Shaping a minibinder for isoquinoline 1-oxidoreductase

The target is the alpha subunit of isoquinoline 1-oxidoreductase.

Target sequence: MHKQEPITFHVNGVPVSLDIAADAPLLNVLRNDLCLNGPKFGCGLGECGACTVLVDGVAARSCVIPLAGVAARHVTTLDGLEQDGRLDPVQQAFIDEQGAQCGYCLNGMIMTIKALLLRSPTPSEDEIRHELDFNLCRCGTHVEILRAALRAVELQRGRQ

Starting minibinder: GPDDPIYQYYAEEAVRQYELAHGPVDDEESIDKALEEMLRRFPPKLREEAREAFLDYIEERRNQ

Modelled complex:
Amino acid sequence: MHKQEPITFHVNGVPVSLDIAADAPLLNVLRNDLCLNGPKFGCGLGECGACTVLVDGVAARSCVIPLAGVAARHVTTLDGLEQDGRLDPVQQAFIDEQGAQCGYCLNGMIMTIKALLLRSPTPSEDEIRHELDFNLCRCGTHVEILRAALRAVELQRGRQ
Amino acid sequence: GPDDPIYQYYAEEAVRQYELAHGPVDDEESIDKALEEMLRRFPPKLREEAREAFLDYIEERRNQ
Repeated sequence: MHKQEPITFHVNGVPVSLDIAADAPLLNVLRNDLCLNGPKFGCGLGECGACTVLVDGVAARSCVIPLAGVAARHVTTLDGLEQDGRLDPVQQAFIDEQGAQCGYCLNGMIMTIKALLLRSPTPSEDEIRHELDFNLCRCGTHVEILRAALRAVELQRGRQ
Repeated sequence: GPDDPIYQYYAEEAVRQYELAHGPVDDEESIDKALEEMLRRFPPKLREEAREAFLDYIEERRNQ
């Protein structure tokens, strides 16, 4: 008798093993089975960015990735960016400059900028603009978002 | 590699997002541009594997 094996991966540094359908959307597993509320359900089609997480440091739209797609990988959600009781510089920067706007857009922007800073710690303003345009679905607040991204670079540098 | 499910989803996403913004990914220029946009999202050490997966996905699309 052939039976699906549990799917094992890491979430925010913690190993998990789940006996859940391999084709279950990763977003649903993160929110419902693991109770992680950082990634948000938005369009459900991989288009808006509200569901963005990191998989091995790369930004990924969790609503269109099946659970099997992250087997043996490391998933990071917004919930896992805080370390030692301190917010990540990107989280802090968006709080400082955005005033806690919509949580759906905020998750997508924070995770997208975090992914950028992991691969390019001192991005140019043009690089930041390009990254934000790719992942923004409905934004009339580009100035505030750009300021937050630039502030994140400053905060990261100040923490050394 | 190209057999890794997550890279298949990255390639599919890259093509879908490019097509939403710019039109079909169906000629050498559009393929090169979509690939360039995809690779920017990866750290340098992962880009060769991501490139391979993207090109394999494009080849699969052409053979359907």

All structures and binding effects here are computed predictions that would need testing at the bench.

The first round changes binder Arg40 to Ser. This helix 2 arginine hydrogen-bonds to target His130 and, through its backbone, to target Arg119. True or false: the substitution favors binding? False; predicted binding is about the same, so the starting design remains the current lead. Serine keeps only the backbone bond, while binder Arg16 gains a hydrogen bond to the backbone of target Gly46. The His130 contact seems dispensable.

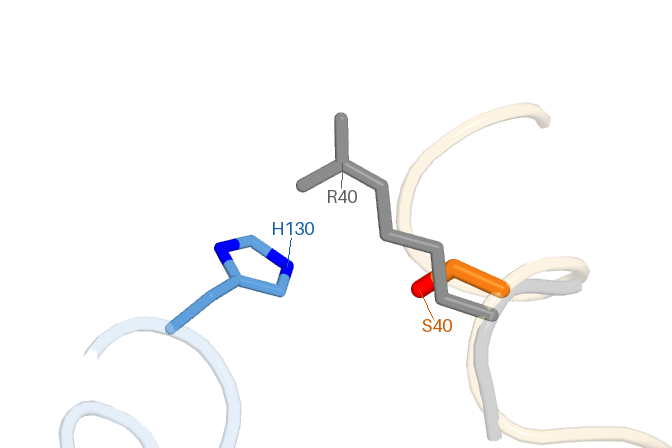
Arg40 to Ser beside target His130, with the old side chain gray, the new one orange and the target blue. The close-ups each come from a single predicted structure, whose polar contacts are dashed; the text goes by what most predictions agree on, which may be fewer bonds.

Binder Tyr10, in helix 1, rests against target Val58 and Ala60. What is the effect of Tyr10 to Val? Negative, by prediction. The variant cannot be placed reliably on the target, perhaps because a short, branched valine cannot cover the nonpolar surface that the ring does.

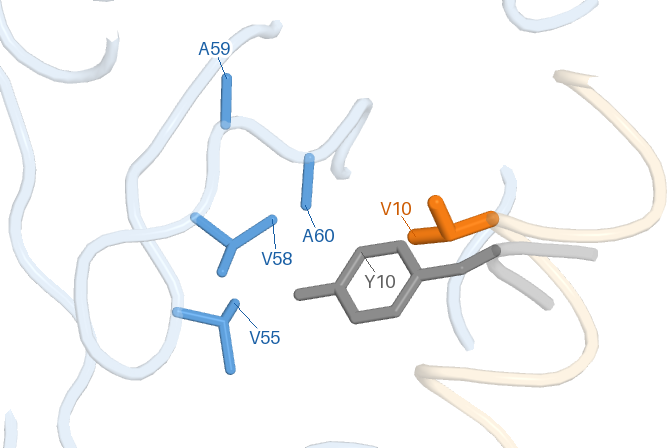
Tyr10 to Val, with target Val55, Val58, Ala59 and Ala60.

Binder Gln17, in helix 1, lies against target Phe134, while Met38 in binder helix 2 makes no lasting target contact. Would Gln17 to Arg plus Met38 to Phe disrupt binding? No, modelled binding looks undisturbed, and the lead stays. Phe38 finds no steady partner either. Arg17 keeps the Phe134 contact but sits near target Arg61, a meeting of positive charges that is apparently tolerated.

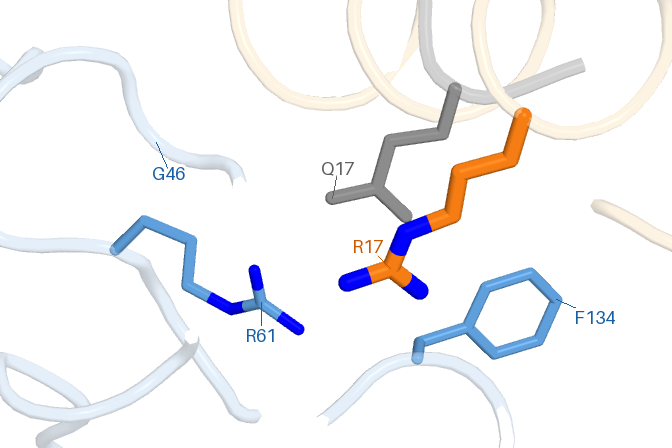
Gln17 to Arg, with target Gly46, Arg61 and Phe134.

Target Phe134 also touches binder Arg41 in helix 2. True or false: Arg41 to Ile improves on the current lead? False; computed binding is essentially unaffected, and the change is not kept. Isoleucine leans on target Val58 instead, and binder Tyr10 gains a hydrogen bond to that valine's backbone. The new contacts may simply offset the lost one.

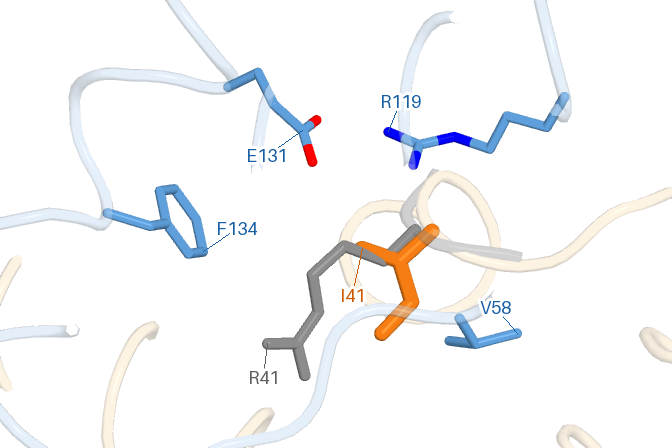
Arg41 to Ile, with target Val58, Arg119, Glu131 and Phe134.

Binder Arg16, in helix 1, only grazes target Leu45 and Gly46. What effect does Arg16 to Val have? A negative one in the prediction, with no trustworthy bound arrangement. Such faint contacts do not explain the loss, though valine's poor fit to helices could contribute.

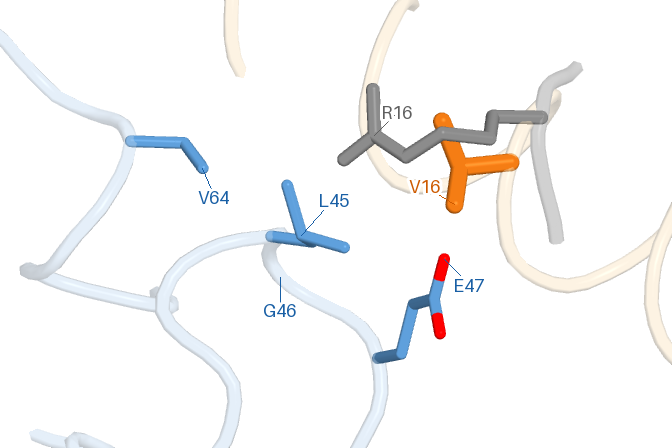
Arg16 to Val, with target Leu45, Gly46, Glu47 and Val64.

Pro43, in the loop after binder helix 2, brushes target Val58 and Arg119. Would Pro43 to Gly disrupt binding? Yes, predicted binding suffers, and the binder's placement becomes uncertain. Proline restricts the backbone while glycine frees it, so the substitution may loosen the loop that holds neighboring Phe42 against the target.

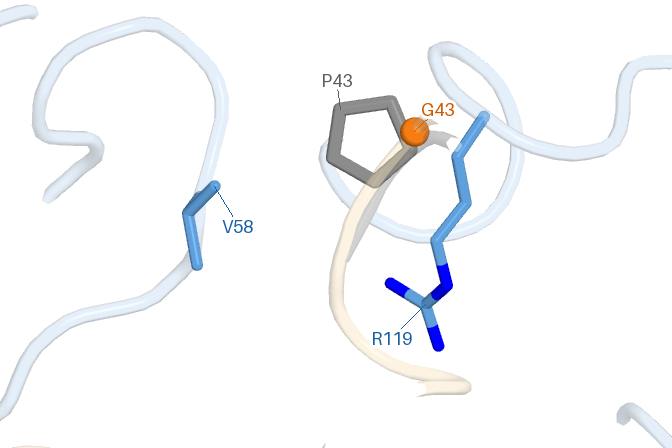
Pro43 to Gly, with target Val58 and Arg119.

Binder Tyr9, in helix 1, sits on target Ile65, and binder Glu37, in helix 2, hydrogen-bonds to target His130. True or false: Tyr9 to Leu with Glu37 to Ser favors binding? False; the pair is predicted to weaken it, and no dependable complex emerges. Losing the ring, the hydrogen bond or both could be responsible.

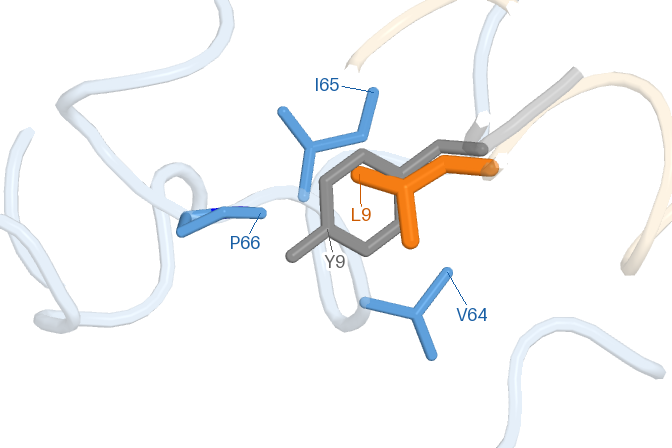
Tyr9 to Leu, with target Val64, Ile65 and Pro66.

This round returns to binder Arg40 and its bonds to target His130 and Arg119. What is the effect of Arg40 to Ala? Neutral, as computed, so the starting design still leads. The His130 bond goes, the backbone bond survives, and binder Arg41 now touches target Arg119. As with serine, a bond made by the backbone seems not to need a long side chain.

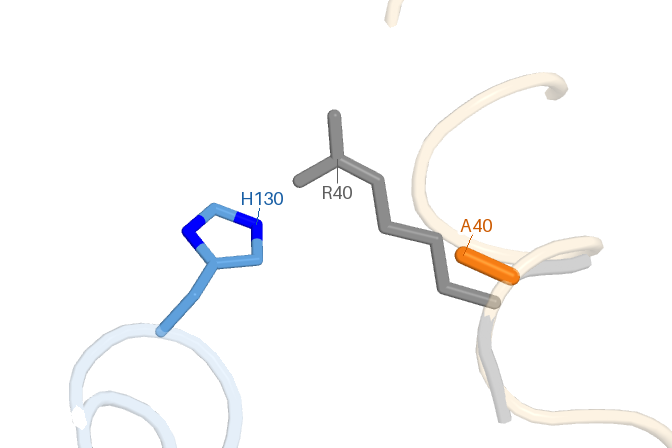
Arg40 to Ala, with target His130.

Binder Phe42 reaches from its loop to press against target Val58. Would Phe42 to Tyr disrupt binding? Yes, predicted binding falls sharply, leaving no convincing docked structure. Tyrosine adds only a hydroxyl, which suggests that the ring's tip occupies a snug or nonpolar spot where a polar group is costly to bury.

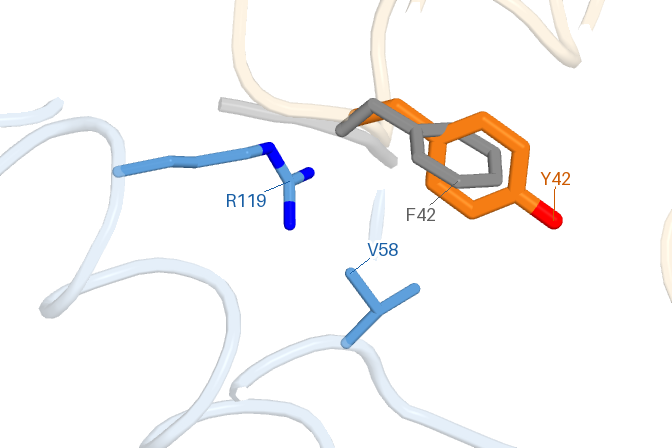
Phe42 to Tyr, with target Val58 and Arg119.

Binder Val25 sits in the loop between helices 1 and 2, without a persistent target contact. True or false: Val25 to Pro favors binding? False; the prediction hardly moves, and valine stays. Proline does not engage the target either, and the loop appears to accept its stiffness.

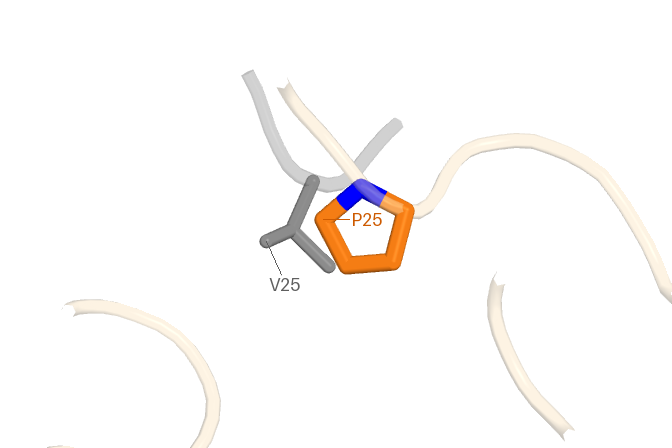
Val25 to Pro, with no target residue near enough to draw.

In the current lead, Gln17 still touches target Phe134, and binder Arg40 still bonds to target His130 and Arg119. What is the effect of Gln17 to Arg together with Arg40 to Glu? Strongly positive, by prediction, and this variant becomes the current lead. Arg17 lies on Phe134, again close to target Arg61, while Glu40 keeps just the backbone bond to Arg119.

Those contacts do not explain so large a gain. A negative charge replacing a positive one near target Arg119 is a plausible cause, given that uncharged serine and alanine make little difference there. But Glu40 is not tested alone, so the credit belongs to the pair.

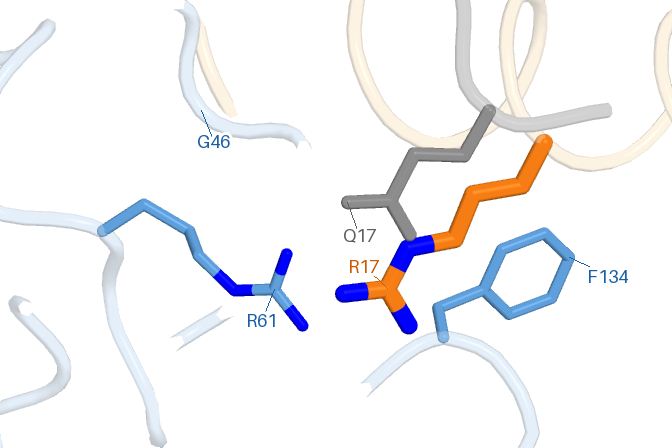
Gln17 to Arg, shown with target Gly46, Arg61 and Phe134.

In this lead, binder Tyr9 covers target Val64 and Ile65, and binder Arg17 meets target Phe134 near Arg61. Would Tyr9 to Ile plus Arg17 to Ile disrupt binding? Yes, modelled binding weakens. Both isoleucines keep those packing partners, and the like charges no longer meet, but binder Pro5 loses target Gly69 and binder Ile6 loses target Arg73. The start of helix 1 may sit less snugly, though either substitution could be the cause.

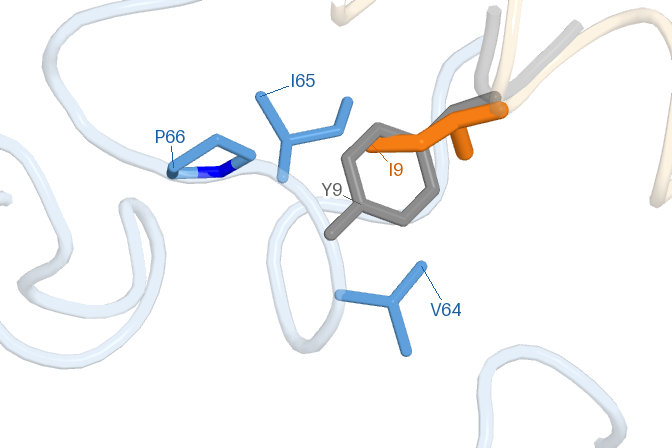
Tyr9 to Ile, with target Val64, Ile65 and Pro66.

Binder Ile6, early in helix 1, nestles among target Val55, Ile65, Gly69 and Arg73. True or false: Ile6 to Leu favors binding? True; predicted binding improves, and Leu6 joins Arg17 and Glu40 in the current lead. Leucine touches the same residues, and binder Tyr7 now settles against target Arg73. Leucine branches farther from the backbone, which may suit both the helix and the shape of this largely nonpolar patch.

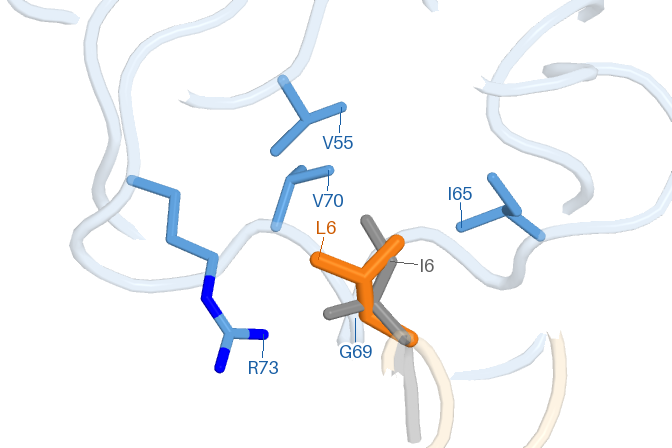
Ile6 to Leu, with target Val55, Ile65, Gly69, Val70 and Arg73.

Binder Leu46, in helix 3, makes glancing contact with target Asp56 and Val58. What is the effect of Leu46 to Trp? Negative, as modelled. Tryptophan skims only Asp56, and binder Tyr7 loses target Arg73. Binder Tyr10 gains a hydrogen bond to the target's Val58 backbone, while target Arg61 forms a salt bridge with binder Glu13 but also has the like charge of binder Arg16 nearby. The bulky ring may shift the binder without adding useful packing.

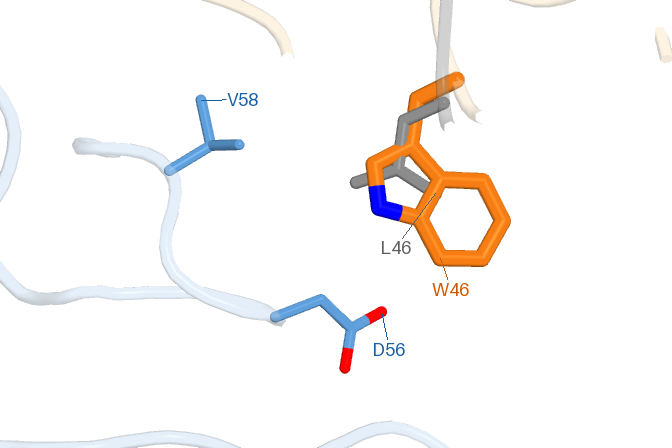
Leu46 to Trp, with target Asp56 and Val58.

Asp3, in the binder's opening loop, has no regular target partner, whereas binder Tyr10 covers target Val58 and Ala60. Would Asp3 to Glu with Tyr10 to Phe disrupt binding? No, computed binding looks undisturbed, and the lead is unchanged. Phe10 keeps both contacts, although binder Pro5 loses target Gly69, and binder Tyr9 loses its contact with target Ala60 and its hydrogen bond to the target's Arg61 backbone. Set beside the valine result, this suggests that position 10 needs its ring more than its hydroxyl.

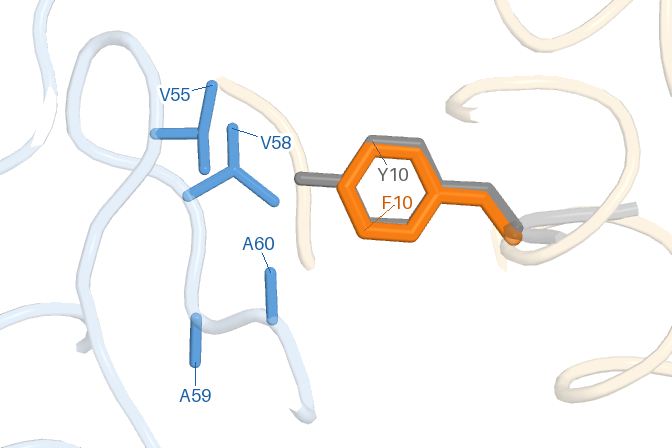
Tyr10 to Phe, with target Val55, Val58, Ala59 and Ala60.

Binder Pro5, at the start of helix 1, rests on target Pro66 and Gly69, and binder Phe42 on target Val58. True or false: Pro5 to Tyr with Phe42 to Met favors binding? False; it is predicted to weaken binding greatly. Tyr5 meets target Pro66 and Ala68, and Met42 still reaches Val58. Binder Arg17 gains a salt bridge to target Glu131, but binder Leu6 loses target Ile65 and Gly69, and binder Glu40 loses its backbone bond to target Arg119. Tyrosine may pry Leu6 away, or methionine may replace the flat ring poorly; this round cannot separate the two.

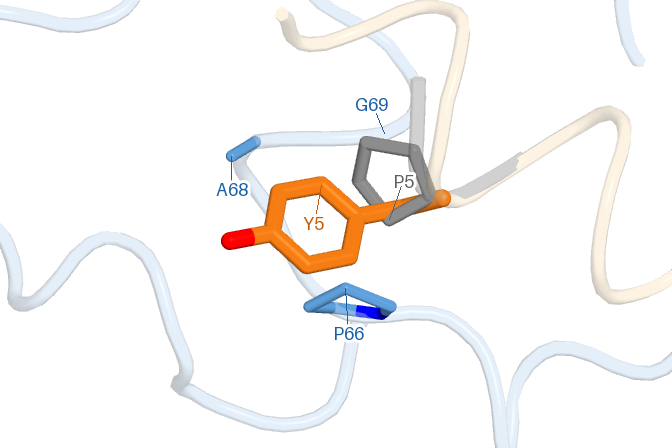
Pro5 to Tyr, with target Pro66, Ala68 and Gly69.

Binder Pro43 and Leu46 both lightly touch target Val58, and Leu46 also grazes target Asp56. What is the effect of Pro43 to Lys combined with Leu46 to Trp? Negative, in the prediction. Neither new residue holds a target contact, and binder Glu40 loses its backbone bond to target Arg119. Binder Tyr10 gains a hydrogen bond to the backbone of target Val58, binder Arg41 touches that valine, and binder Arg17 pairs with target Glu131, apparently without compensating. Since Trp46 is unfavorable alone, lysine's share is unclear.

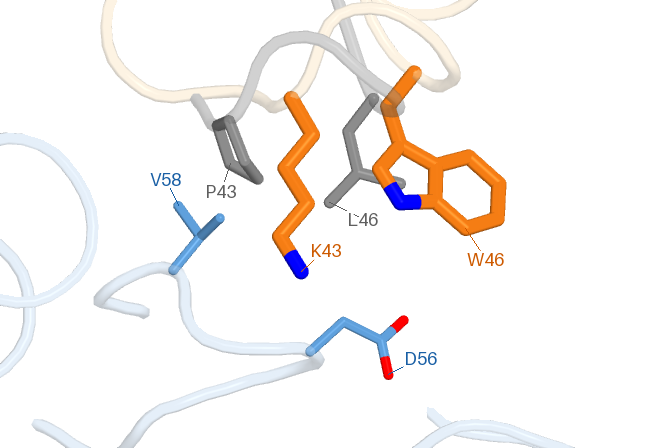
Leu46 to Trp and Pro43 to Lys, with target Asp56 and Val58.

The best design overall carries Ile6 to Leu, Gln17 to Arg and Arg40 to Glu. It is predicted to bind far better than the start, with a confidently modelled interface.

Final sequence: GPDDPLYQYYAEEAVRRYELAHGPVDDEESIDKALEEMLERFPPKLREEAREAFLDYIEERRNQ

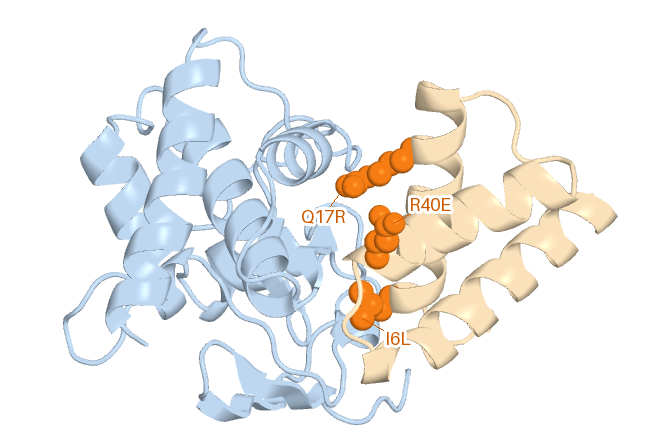
The final complex, with the target pale blue, the binder pale orange and side chains that differ from the start as orange spheres.

The predictions favor a binder that closely covers the target's nonpolar surface around Val55, Val58, Ala60, Val64 and Ile65. On the binder, that means leucine over isoleucine at position 6, an aromatic ring at 10 and phenylalanine at 42. Binder Pro5 and Tyr9 also seem worth keeping, though they are only replaced in paired substitutions.

Around this core, they favor binder Arg17 and Glu40 together, the first against target Phe134 and the second bonded through its backbone to target Arg119. In the final model, binder Asp4 and Glu49 form salt bridges with target Arg73, and binder Arg41 forms one with target Glu131, although the value of these bridges is untested.

The changes to avoid, by these predictions, are a hydroxyl on the binder's Phe42, valine at 10 or 16, glycine in place of Pro43 and tryptophan at 46. Preserving the fit of the core appears to matter more than adding a salt bridge at its edge.